Target, interleukin-1: MAVPRRQRCHRMGICRCPPSHLISLLLFLFASETACRPSGKRPFKMQAFRIWDINQKTFYLRNNQLVAGYLQGPNTNLEEEIDVVPVEPHTMFLGIHGRKLCLACVNVGNEIRLQLEEVNITDLSRTREEDKRFTFIRSENGPTTSFESAACPGWFLCTELEADQPVSLTNTPKEAIKVTKFYFQQN

Starting minibinder: PSPETMLRDSILMLSDEAQDRIVRRLRQAIERQGGLSPEEMRQFERMYGRVNDPRWQDLWRWLQQ

All structures and binding outcomes here were predicted, and none were measured.

## Trial 1: M6→W + M13→F + I22→F

In the binder's first helix, M6 had no stable contact, while M13 lay against target P86, E88 and P89 and made a backbone hydrogen bond with K45. Binder I22, in the second helix, touched target L29 and E33. Predicted binding was reduced, and the mutations were dropped. The binder shifted, and all three rings found target partners: W6 met L27, P89 and H90, F13 moved to Q47 and F49 while keeping P86, and F22 added L26 and F30. These contacts did not explain the loss.

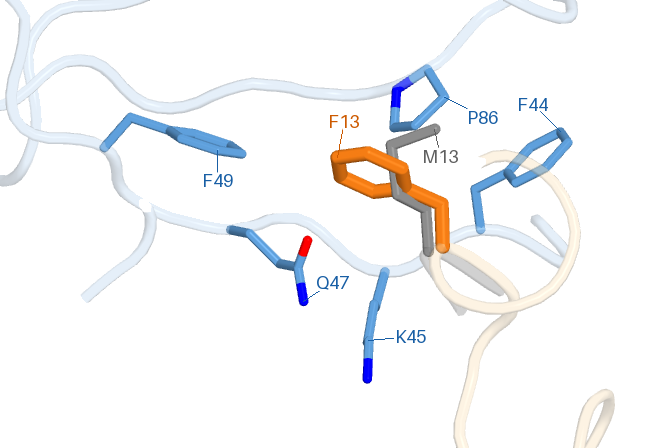
M13→F near target K45, Q47, F49 and P86, with the old side chain gray, the new one orange and target residues blue. The close-ups each come from a single predicted structure, whose polar contacts are dashed; the text follows the consensus of the predictions, so the two can differ.

## Trial 2: S10→L

Binder S10, in the first helix, rested against target F30. Leucine left predicted binding essentially unchanged and was not kept, although it also reached target E88 and P89.

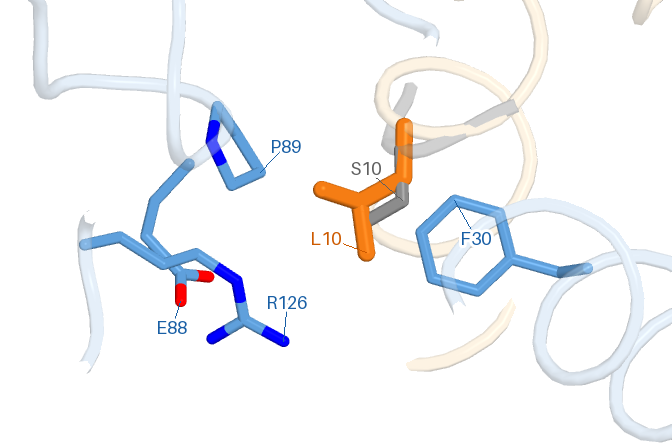
S10→L beside target F30, E88 and P89.

## Trial 3: D9→E

Binder D9, also in the first helix, sat against target P89. The longer acid ranked about level, so the starting design stayed. E9 only grazed P89 and found no charged partner.

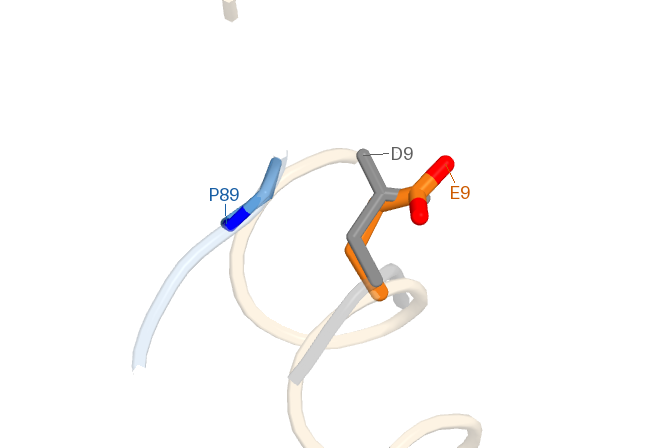
D9→E beside target P89.

## Trial 4: S10→L + M13→F + I22→F

Binder S10 touched target F30, M13 touched P86, E88 and P89, and I22 touched L29 and E33. The modelled interface improved, making this the best design so far. L10 bridged target F30, P86 and P89. F13 settled among target F44, Q47, F49, V84 and P86, keeping the backbone bond to K45, and F22 covered target L26, L29 and F30. Larger nonpolar side chains probably suited these largely hydrophobic surfaces. With L10 neutral alone and both phenylalanines present in trial 1, the gain seemed to depend on the combination.

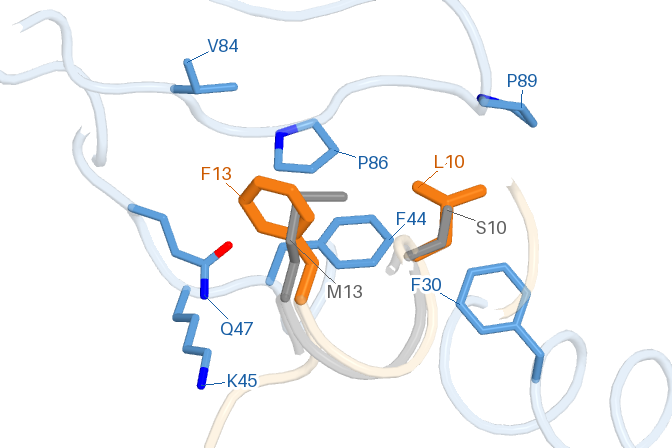
M13→F and S10→L among target F30, F44, Q47, V84, P86 and P89.

## Trial 5: M6→W

Binder M6 now lay against target P89 and H90. Tryptophan was predicted to be helpful and was carried forward. It touched the same two residues, perhaps covering their rings more fully with its broad face. Unlike in trial 1, it entered a design that had L10 and already held position 6 against this loop.

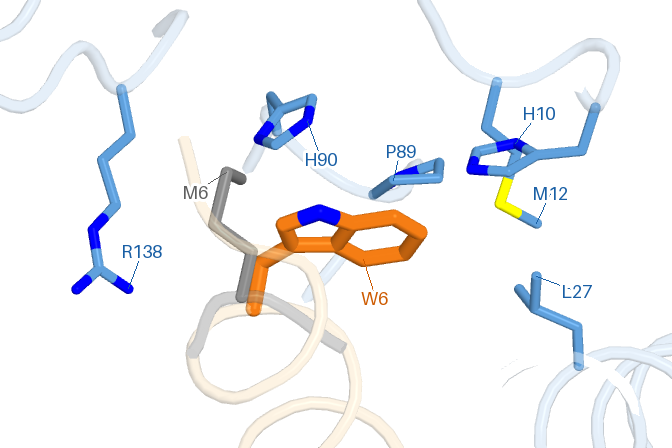
M6→W near target L27, P89 and H90.

## Trial 6: L7→H + I30→E + F44→Y

In the binder's first three helices, L7 touched target L26, L27 and F30, I30 brushed target L25, and F44 rested on target L22. The variant ranked far lower and was discarded. It could not be placed reliably on the target. Each mutation added polarity beside hydrophobic target residues, a plausible cause, but none was tested alone.

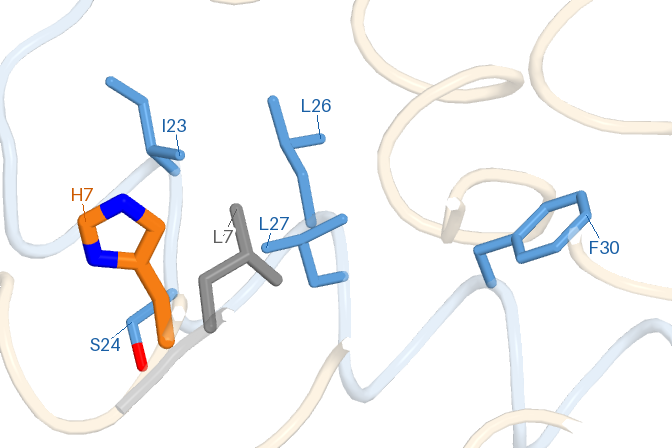
L7→H near target I23, L26, L27 and F30.

## Trial 7: D9→E

Binder D9 now lay just within reach of target R138. Predicted binding was improved, and E9 joined the best design so far. Glutamate formed a salt bridge with R138. Its extra methylene had achieved nothing in trial 3, so the intervening mutations had probably positioned the helix where that length could close the gap.

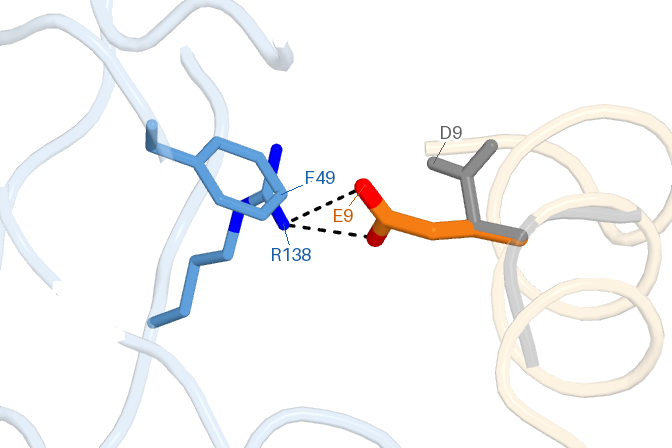
D9→E near target F49 and R138.

## Trial 8: W6→M + F13→M + F22→I

These reversions replaced three binder rings: W6 on target P89 and H90, F13 in the pocket around target F49 and V84, and F22 on target L26, L29, F30 and E33. The modelled interface deteriorated sharply, so the rings stayed. M6 had no lasting contact, M13 traded Q47, F49 and V84 for E88 and P89, and I22 lost L26 and F30. Binder E9 also lost its salt bridge, suggesting that it relied on the surrounding packing.

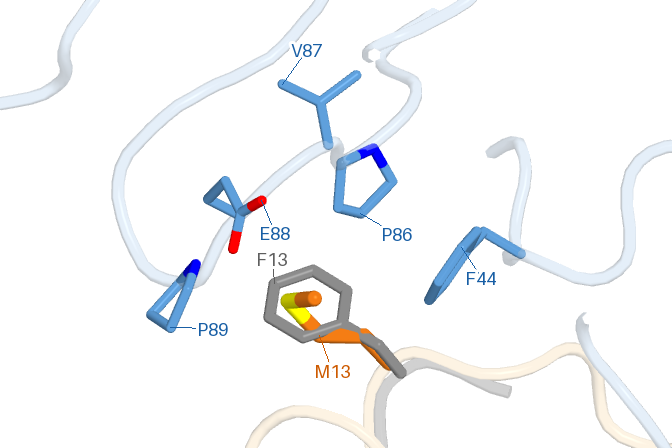
F13→M near target F44, P86, E88 and P89.

## Trial 9: F13→M

Binder F13 touched target F44, Q47, F49, V84 and P86. Reverting it alone was predicted to be very harmful, and phenylalanine was retained. Methionine kept the K45 backbone bond and contact with Q47, V84 and P86, but lost target F44 and F49. A flexible chain apparently could not replace ring packing against those two aromatics.

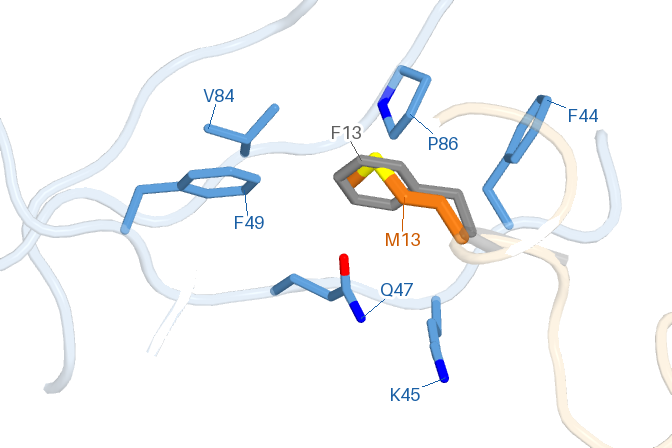
F13→M among target F44, Q47, F49, V84 and P86.

## Trial 10: E9→R + F13→K + L14→V

Binder E9 paired with target R138, F13 filled its pocket, and L14, in the loop after the first helix, touched target F30 and F44. Predicted binding was greatly reduced, and the set was rejected. No dependable binding arrangement emerged. Arginine would face a like charge, lysine would bring charge into a mostly nonpolar pocket, and valine would shorten a hydrophobic contact, so any of them could have contributed.

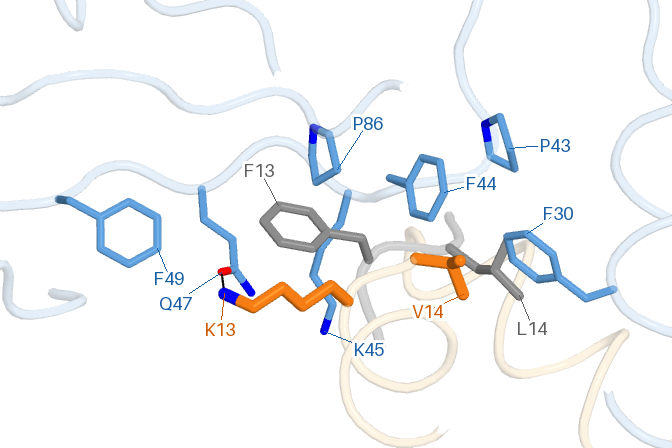
F13→K and L14→V near target F30, F44, Q47, F49 and P86.

## Trial 11: E40→L

Binder E40, in the third helix, touched target H21 and L22 and hydrogen-bonded to the L22 backbone. The leucine variant ranked lower and was set aside. L40 only skimmed target P19 through L22, and binder Q43 lost its hydrogen bond to target S20 and its contact with I23. This spot near the start of a target helix probably favored a hydrogen-bond acceptor, which leucine's side chain lacks.

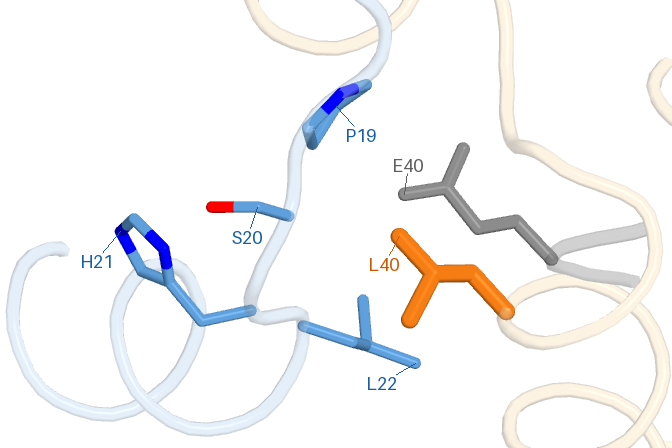
E40→L beside target P19, S20, H21 and L22.

## Trial 12: F13→G

Binder F13 combined pocket packing with a backbone bond to target K45. With glycine, the modelled interface deteriorated severely, and F13 stayed. The backbone bond survived, but all packing from this position vanished. As with methionine, the ring seemed to be the missing piece, though glycine may also have loosened the helix.

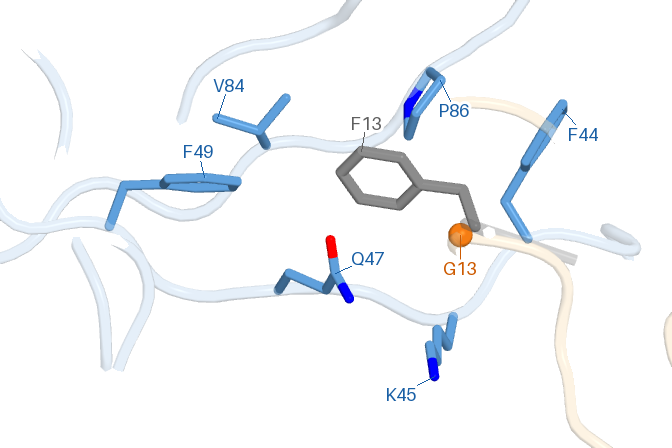
F13→G among target F44, K45, Q47, F49, V84 and P86.

## Trial 13: L26→V

Binder L26, in the second helix, touched target L25, L26 and L29. Valine was predicted to be harmless, but brought no clear gain and was not adopted. It lost L25 and kept the other two, which apparently sufficed.

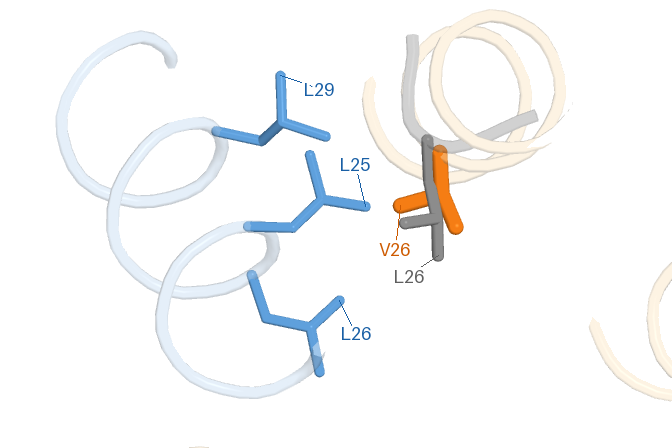
Binder L26→V against target L25, L26 and L29.

## Trial 14: L14→A

Binder L14 lay against target F30 and F44. Alanine was predicted to be highly harmful and was not kept. The model no longer gave a trustworthy placement, suggesting that leucine's reach to both rings helped anchor the binder.

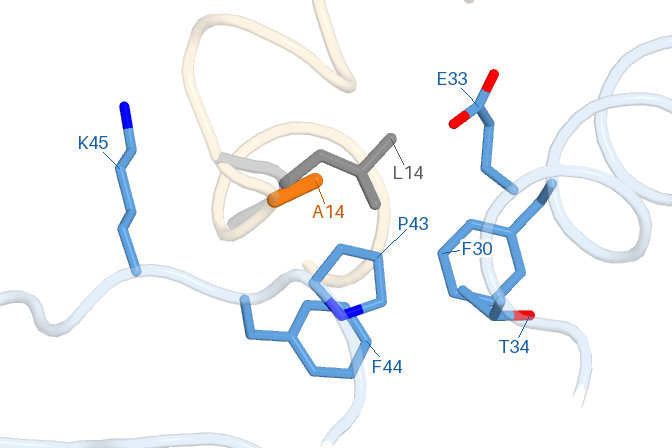
L14→A near target F30, P43 and F44.

## Trial 15: L14→V + R25→I + L26→M

Binder L14 touched target F30 and F44. In the second helix, R25 formed a salt bridge with target E33, and binder L26 touched target L25, L26 and L29. This variant ranked much lower and was dropped. The binder shifted, with V14 still on both rings, I25 on target L29, and M26 on target L22 and L26. The lost salt bridge and the shorter side chain at 14 were plausible causes, but could not be separated.

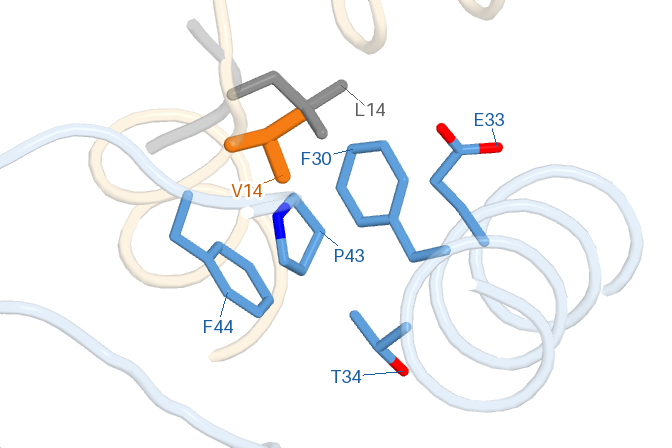
L14→V near target F30, E33 and F44.

## The best design and what the target wants

The best design came from trial 7 and carried M6→W + D9→E + S10→L + M13→F + I22→F. It ranked far higher than the start, with a confidently modelled interface.

Final sequence: PSPETWLRELILFLSDEAQDRFVRRLRQAIERQGGLSPEEMRQFERMYGRVNDPRWQDLWRWLQQ

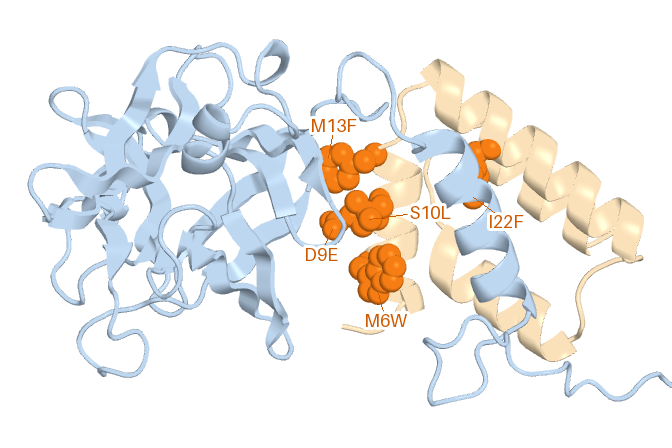
The final complex, with the target pale blue, the binder pale orange and the mutated side chains as orange spheres.

The predictions favored a hydrophobic core, most clearly binder F13 in the pocket lined by target F44, F49, V84 and P86, and binder L14 against target F30 and F44. Binder L7, L10, I11 and F22 surrounded target F30, though their individual contributions were less certain. Tryptophan suited binder position 6 against target P89 and H90, while position 26 tolerated a smaller nonpolar residue.

At the edges, the predictions favored glutamate at binder position 9 for target R138, and at 40 for the target L22 backbone. The best design also kept salt bridges from binder D16 to target K45 and from binder R21 and R25 to target E33. W6 and E9 were seen to help only after the core had been filled out. The predictions argued against shrinking positions 13 or 14, removing the hydrogen-bond acceptor at 40 and, more tentatively, placing polar groups against the target's hydrophobic surfaces.